# Side-chain preferences of a minibinder against a transcriptional regulator

A phenylalanine on a helix of the target, a transcriptional regulator, marked the site examined here. A methionine lay farther along the same helix, and several arginines bordered the surrounding surface.

Target sequence: MPDDLFKALADPTRRTILDELTEQSGQTLFEICARLSMKHRLGISRQAVSQHLAVLEAAGLVETRREGRYKFHDLNTAPLRQITERWPTHDTPEPEERTP

The starting design was a helical minibinder of 82 residues: QSLAEEYEYGVRLFEDAAREGPAGGDAEPPSPFADVFLDFVESGEEDLDFERIVAAFKDFLSPPEMRAMARFARRLLEERLQ

Computed backbone of the complex, before any changes:
């Protein structure tokens, strides 16, 4: 389970997909392909993007839903909580300069 | 509805969006968009939601680029789908 998450995050294209879904969740495959090609200049095929989305879905970071004849990919960041729970950030309130 | 009718509707949405921006300036279609759009049109593997597509591209295409894409989409419809 954590290994699936880290493996899913290791690929830079998959991280870029997650960045785009963070800006706008609920995208079709076309929208994702267009953003990767135009904003990020990635020469990646439709089939490869679909495979990346399947890996992200298997890790729980992407959920799919069908509405009518369209398939949307939604961002799910809940699995990422495992990372900050295992290694808490210093952004948590009131952690520094503490003395008993 | 037929595929040609759906694409005609989509091209009209592009054309309408292209007229909303400030006048002036000419551009060529962005090459990466043309490649992606053509790939999806020719494959037929996914139904295209033209309202969403036009809205999304307004986020990162300037008005001259939107006009260029509208002309490209019209030409494609006339050459490949009619």
């Amino acid at each position: 389970m954590p290994d699936d998450l880290f493996k899913a995050l290791a690929d830079p294209t998959r991280r870029t997909i997650l960045d785009e879904l963070t800006e706008q969740s609920g995208q079709t495959l076309f929208e994702i392909c267009a953003r990767l090609s135009m904003k990020h200049r990635l020469g990646i095929s439709r089939q490869a993007v679909s495979q990346h989305l399947a890996v992200l879905e298997a890790a729980g970071l992407v959920e799919t839903r069908r509405e009518g004849r369209y398939k949307f990919h939604d961002l799910n960041t809940a699995p990422l909580r495992q990372i900050t729970e295992r290694w808490p950030t210093h952004d948590t309130p009131e952690p520094e300069e503490r003395t008993p | 509805q037929s595929l040609a009718e759906e694409y005609e509707y989509g091209v009209r949405l592009f054309e309408d969006a292209a007229r909303e921006g400030p006048a002036g300036g000419d551009a060529e279609p962005p090459s990466p968009f043309a490649d992606v759009f053509l790939d999806f049109v020719e494959s037929g593997e996914e139904d295209l939601d033209f309202e969403r597509i036009v809205a999304a591209f307004k986020d990162f295409l300037s008005p001259p680029e939107m006009r260029a894409m509208a002309r490209f989409a019209r030409r494609l419809l006339e050459e490949r789908l009619q």

Each trial applied one or more edits to the incumbent, the best design up to that point, and was judged against it. All structures were predicted, and every outcome came from comparing modelled interfaces rather than from measurement.

## The target helix from Phe30 to Lys39

The first trial, F60R, replaced binder Phe60, which lay in helix 3 against target Arg35, Met38 and Lys39. The variant was predicted to bind worse. It could not be placed reliably on the target, so its contacts were unknown. Arginine probably brought an unwelcome positive charge near two basic residues while removing a ring that had covered the methionine.

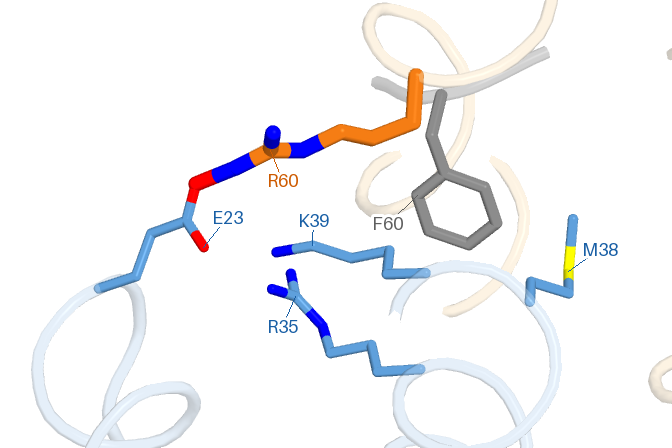
The F60R edit, with the old side chain in gray, the new one in orange, and target Glu23, Arg35, Met38 and Lys39 in blue. Dashes in these pictures mark polar contacts in a single prediction; the text goes by what most predictions agree on, which may be fewer bonds.

In binder helix 2, F33Q changed Phe33, another ring resting on target Met38. Predicted affinity was lower. Again no dependable arrangement of the complex emerged, but a polar amide would plausibly be a poor partner for the nonpolar methionine side chain.

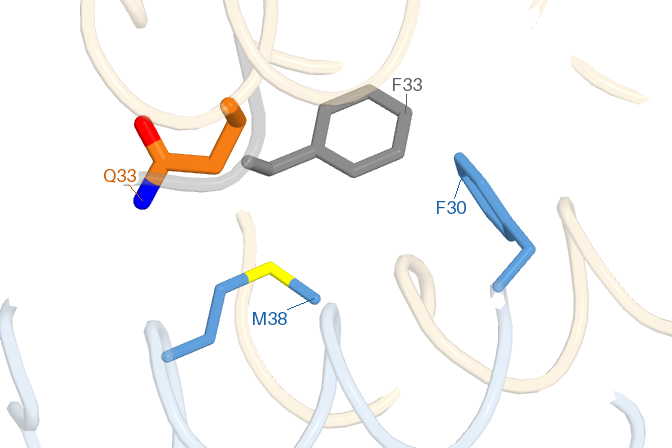
The F33Q edit beside target Phe30 and Met38.

A56V enlarged Ala56 of binder helix 3, which only grazed target Arg35. This edit was predicted to stabilize the complex and was carried forward. Val56 lay against target Glu31 and Arg35, suggesting that its extra methyl groups filled space that alanine had left open. Elsewhere, binder Asp39 gained a hydrogen bond to the backbone of target Arg46, while some contacts with target Phe30 and Ser37 lapsed.

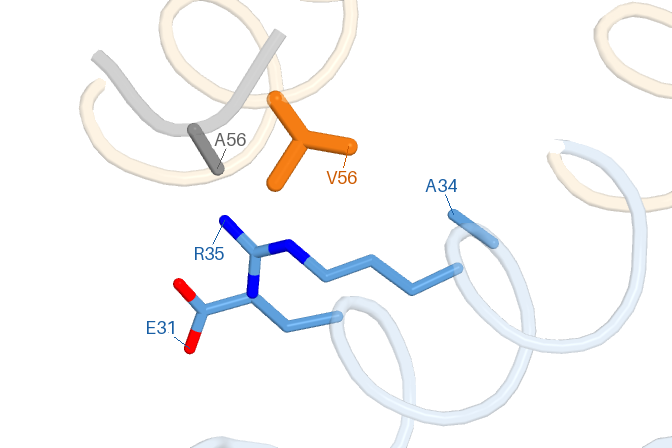
The A56V edit with target Glu31, Ala34 and Arg35.

The next trial combined E8D, E45D and F57L. In the binder, Glu8 of helix 1 had no persistent partner on the target, Glu45 in a loop formed a salt bridge with target Arg46, and Phe57 of helix 3 touched target Phe30. The combination ranked worse. Asp45 kept the salt bridge, but neither Asp8 nor Leu57 engaged the target consistently. The cost could not be assigned to any one edit.

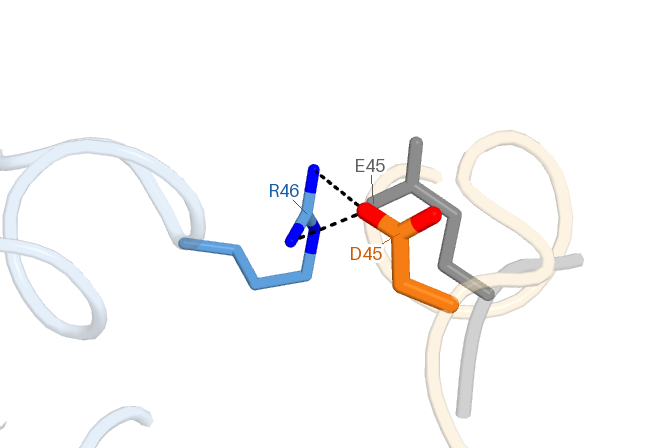
The E45D edit next to target Arg46.

E46I, V56E and D59Q were then made together. Binder Glu46, in the loop, touched target Leu29; Val56 met target Glu31 and Arg35; and Asp59 of helix 3 brushed that same arginine. The variant came out far behind in the prediction, without a trustworthy bound geometry. A carboxylate at position 56 may have been repelled by target Glu31, although the other edits could also have contributed.

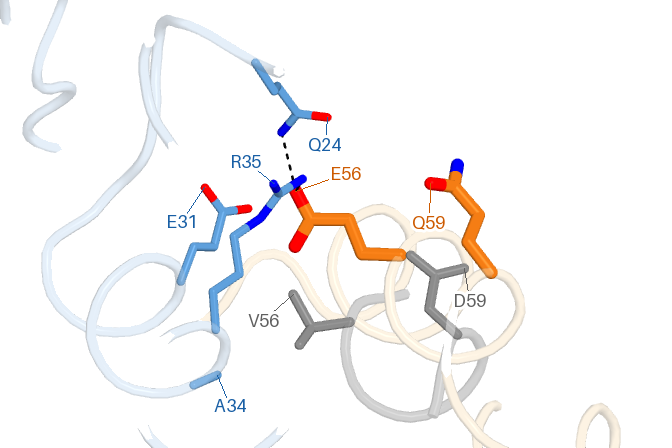
The V56E and D59Q edits with target Gln24, Glu31, Ala34 and Arg35.

F33M returned to binder Phe33 and its contact with target Met38. The design was predicted to bind better and became the incumbent. Met33 reached target Ala34 as well as Met38, while at target Arg46, binder Ser43 gained a contact and Asp39 lost its salt bridge. Taken with the glutamine result, this suggested that the position needed a nonpolar side chain, and that a flexible one fitted more closely than a ring.

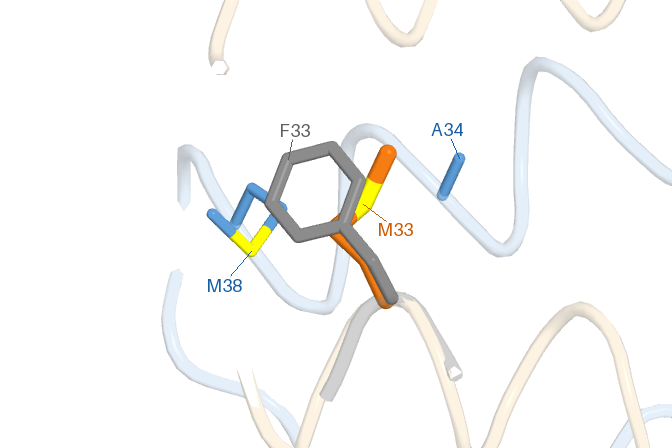
The F33M edit beside target Ala34 and Met38.

## Target Arg46, Arg69 and their neighbours

D39L, S43D and D47P altered binder helix 2 and the loop after it. Asp39 had been hydrogen-bonded to the backbone of target Arg46, and Ser43 had leaned on that residue. Asp47 had touched target Tyr70 and formed a salt bridge with target Arg69. Predicted affinity was far lower. Asp43 gained a salt bridge to Arg46, but Leu39 made no lasting contact, and Pro47 stayed against Arg69 and Tyr70 without the charge pairing. The lost polar interactions may have outweighed the new one.

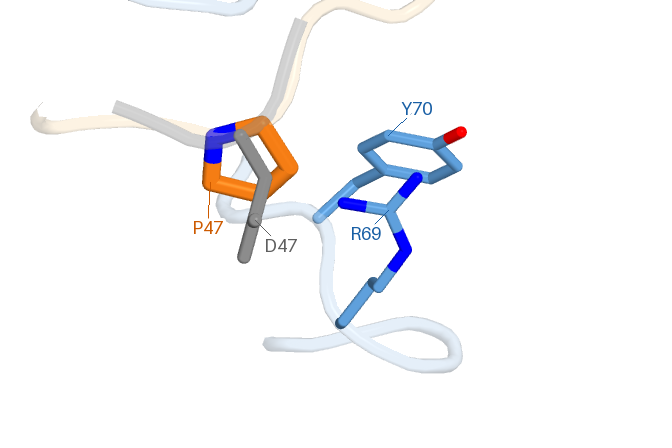
The D47P edit with target Arg69 and Tyr70.

Another trial joined E46R, I53D and F57D. Binder Glu46 then touched target Leu29 and paired with target Arg46, while Ile53 and Phe57 of helix 3 both rested on target Phe30. These edits were predicted to destabilize the complex, and the binder shifted position. Its new arginine made a backbone hydrogen bond with target Lys71 but lay near the like charge of target Arg69. Both aspartates still met Phe30, with Asp53 hydrogen-bonded to target Thr28 and close to target Glu31. Charge repulsion and the burial of carboxylates against a ring were both plausible penalties.

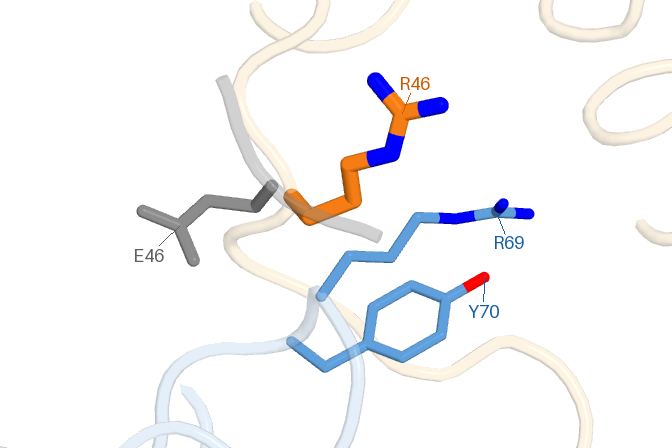
The E46R edit near target Arg69 and Tyr70, with the old binder superimposed on the new pose.

F40T, E46D and V56Y came next. Phe40 of binder helix 2 was surrounded by target Leu29, Phe30, Cys33 and Arg46; binder Glu46 met the same leucine and arginine; and Val56 touched target Glu31. The design ranked far worse, and its placement was too uncertain to read. Threonine may have left a cavity or tyrosine may have crowded the target helix, but the trial could not separate these effects.

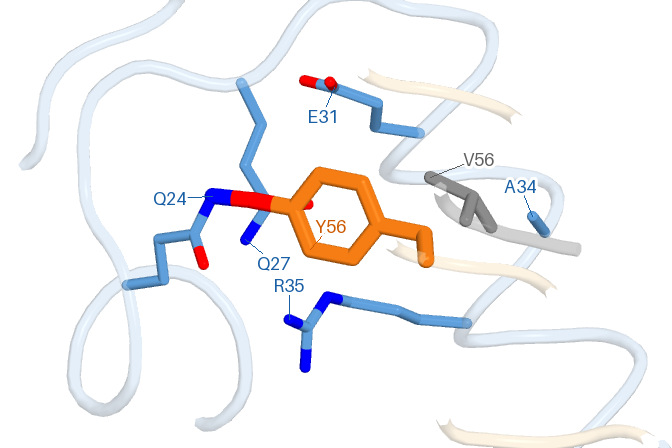
The V56Y edit among target residues including Glu31, Ala34 and Arg35.

F40W changed binder Phe40 alone, within the same cluster of target residues. The variant was predicted to bind far worse. Trp40 retained target Leu29, Phe30 and Arg46 but lost Cys33, and binder Glu46 parted from Leu29. The larger indole presumably could not settle into a space that suited a phenyl ring.

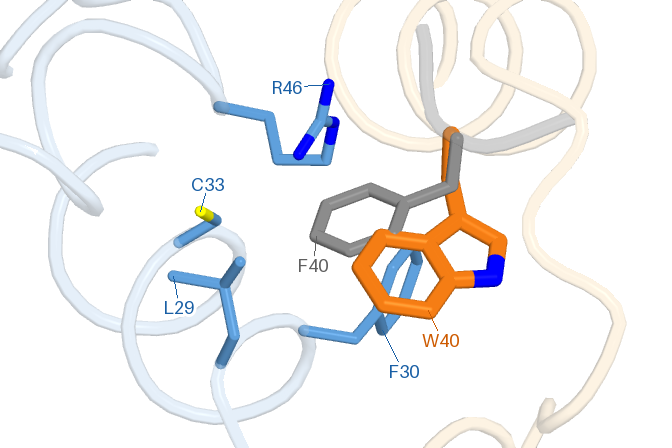
The F40W edit with target Leu29, Phe30, Cys33 and Arg46.

## The surface around target Phe30

F57Y added a hydroxyl to binder Phe57, which bordered target Phe30. Predicted affinity was essentially unchanged, and the incumbent stayed. Tyr57 kept the contact, and binder Asp39 regained its salt bridge to target Arg46. The hydroxyl apparently had room but offered no advantage.

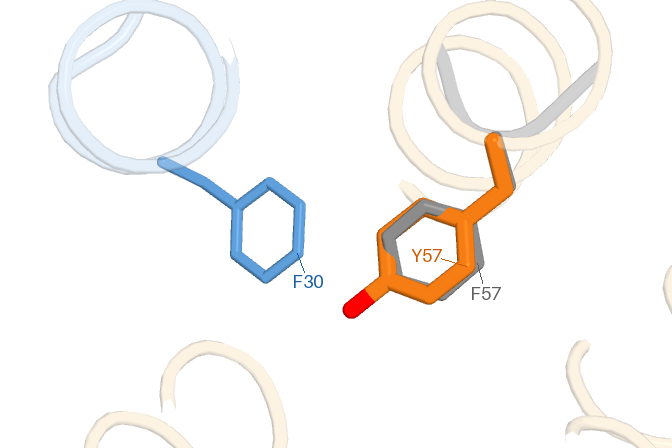
The F57Y edit beside target Phe30.

F37Y, D49M and R52I were tested as a group. In the binder, Phe37 of helix 2 touched target Phe30, Asp49 in the loop touched target Tyr70, and Arg52 of helix 3 lay on target Phe72 while forming a salt bridge with target Glu31. The prediction put this variant far behind. Met49 reached Phe72 in addition to Tyr70, but Tyr37 scarcely met Phe30, and Ile52 lost both the salt bridge and Phe72. Binder Glu46 and Asp47 also lost packing contacts. The changes at positions 37 and 52 were likely causes, though neither was isolated.

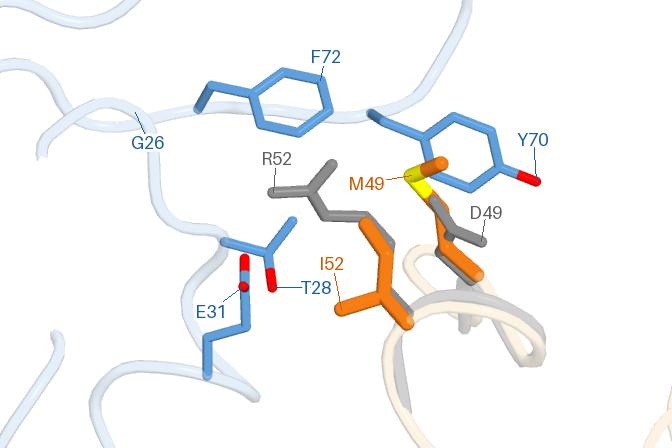
The R52I and D49M edits with target Gly26, Thr28, Glu31, Tyr70 and Phe72.

V36Y placed a ring in binder helix 2, where Val36 had contacted target Phe30 and Cys33. It ranked about level with the incumbent and was not retained. Tyr36 kept Cys33, exchanged Phe30 for target Ser37, and hydrogen-bonded to the backbone of target Ile44. These gains and losses, along with rearrangements at target Arg46, seemed to cancel.

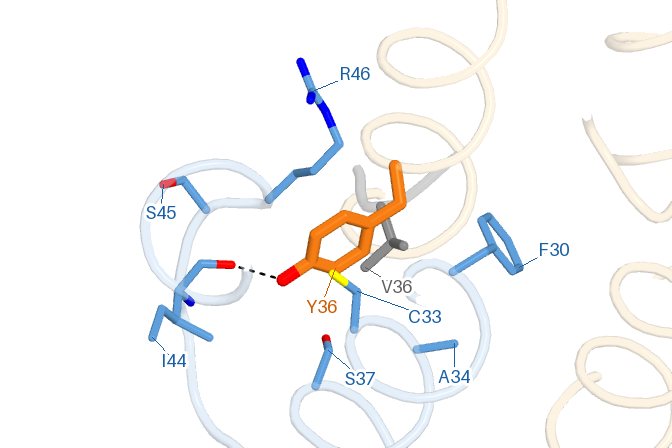
The V36Y edit among target residues including Phe30, Cys33, Ser37 and Ile44.

I53V shortened binder Ile53, a neighbour of target Phe30. Predicted binding hardly moved, so isoleucine remained. Val53 still reached the ring, and binder Leu48 and Val56 now did too, perhaps compensating for the missing carbon.

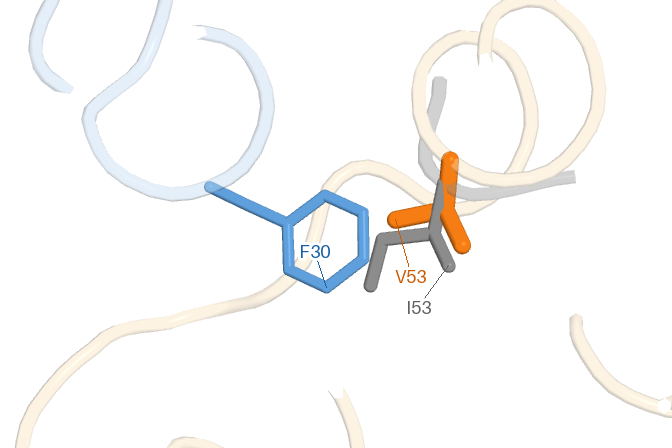
The I53V edit next to target Phe30.

F57L, this time alone, replaced the binder ring that lay against target Phe30. The edit was predicted to leave the stability of the complex about the same, and the incumbent stood. Leu57 had no consistent contact, but binder Val56 traded target Glu31 for Phe30, Ala34 and Arg35. The ring thus appeared dispensable. That pointed toward E8D or E45D in the earlier combination, although the incumbent had changed in between.

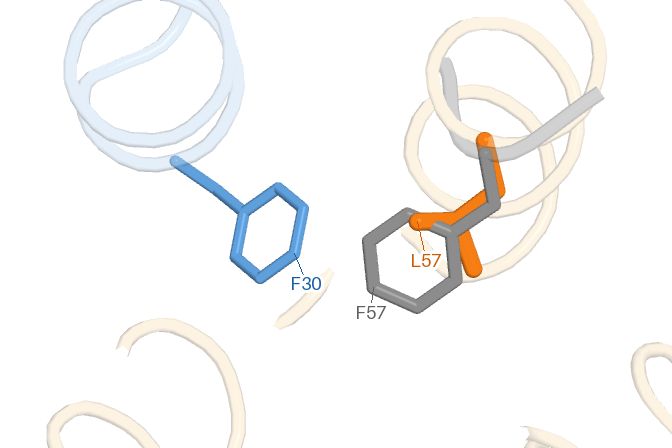
The F57L edit beside target Phe30.

V36L, F57L and F60Y were applied together. Binder Val36 had touched target Phe30 and Cys33, Phe57 had touched Phe30, and Phe60 had spanned target Arg35, Met38 and Lys39. This design came out ahead in the prediction, and all three edits were kept. Leu36 extended its contacts to target Ala34, Leu57 met Phe30, and Tyr60 preserved its predecessor's partners. Binder Val56 added Phe30 and Ala34, while Asp39 exchanged its hydrogen bond with target Arg46 for a salt bridge. Fuller nonpolar coverage of the target helix was a reasonable explanation. Since F57L alone had been neutral, the gain probably involved V36L, F60Y or their interplay with it.

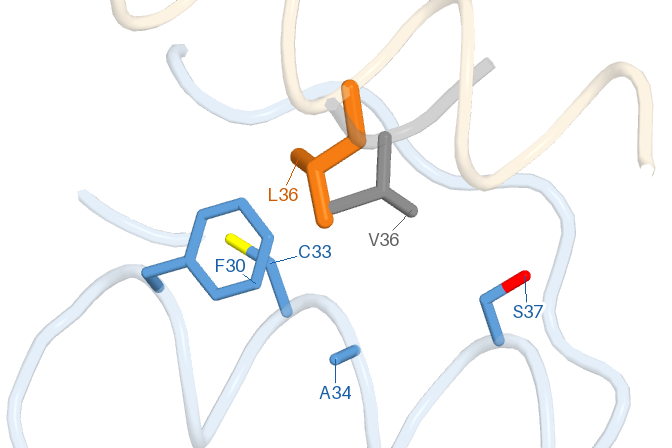
The V36L edit with target Phe30, Cys33, Ala34 and Ser37.

## The interface as a whole

The best design of the series carried F33M, V36L, A56V, F57L and F60Y. It ranked far better than the start, and its interface was predicted with confidence.

Final sequence: QSLAEEYEYGVRLFEDAAREGPAGGDAEPPSPMADLFLDFVESGEEDLDFERIVAVLKDYLSPPEMRAMARFARRLLEERLQ

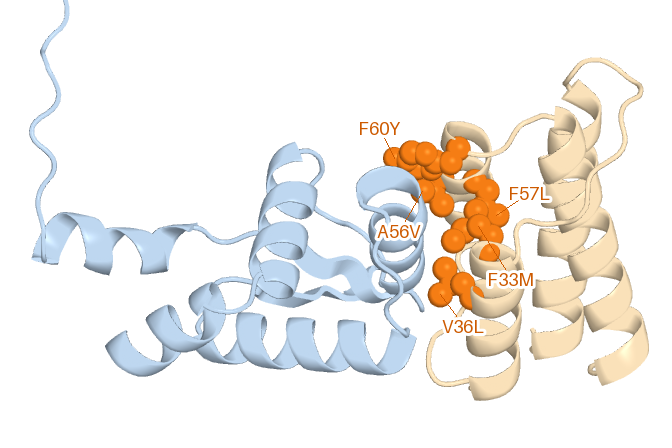
The whole final complex, with the target in pale blue, the binder in pale orange, and side chains that differ from the start as orange spheres.

The predictions favored a binder that surrounded target Phe30 with nonpolar side chains at positions 36, 37, 40, 53, 56 and 57. Position 40 strongly preferred phenylalanine to tryptophan, whereas 53 accepted isoleucine or valine, and 57 accepted phenylalanine, tyrosine or leucine. Along the target helix toward Met38, the favored binder had methionine at 33, leucine at 36, valine at 56 and an aromatic ring at 60.

Around this core, the predictions favored complementary charges: binder Asp39 and Glu45 facing target Arg46, binder Glu6 and Asp47 facing target Arg69, and binder Arg52 facing target Glu31. Support for these pairs came only from modelled contacts and grouped edits. The clearest things to avoid were a polar amide at binder position 33, a larger ring at 40 and a positive charge at 60. With less certainty, the predictions also disfavored acidic residues at 53, 56 and 57, and the removal of the peripheral salt bridges made by Asp47 and Arg52.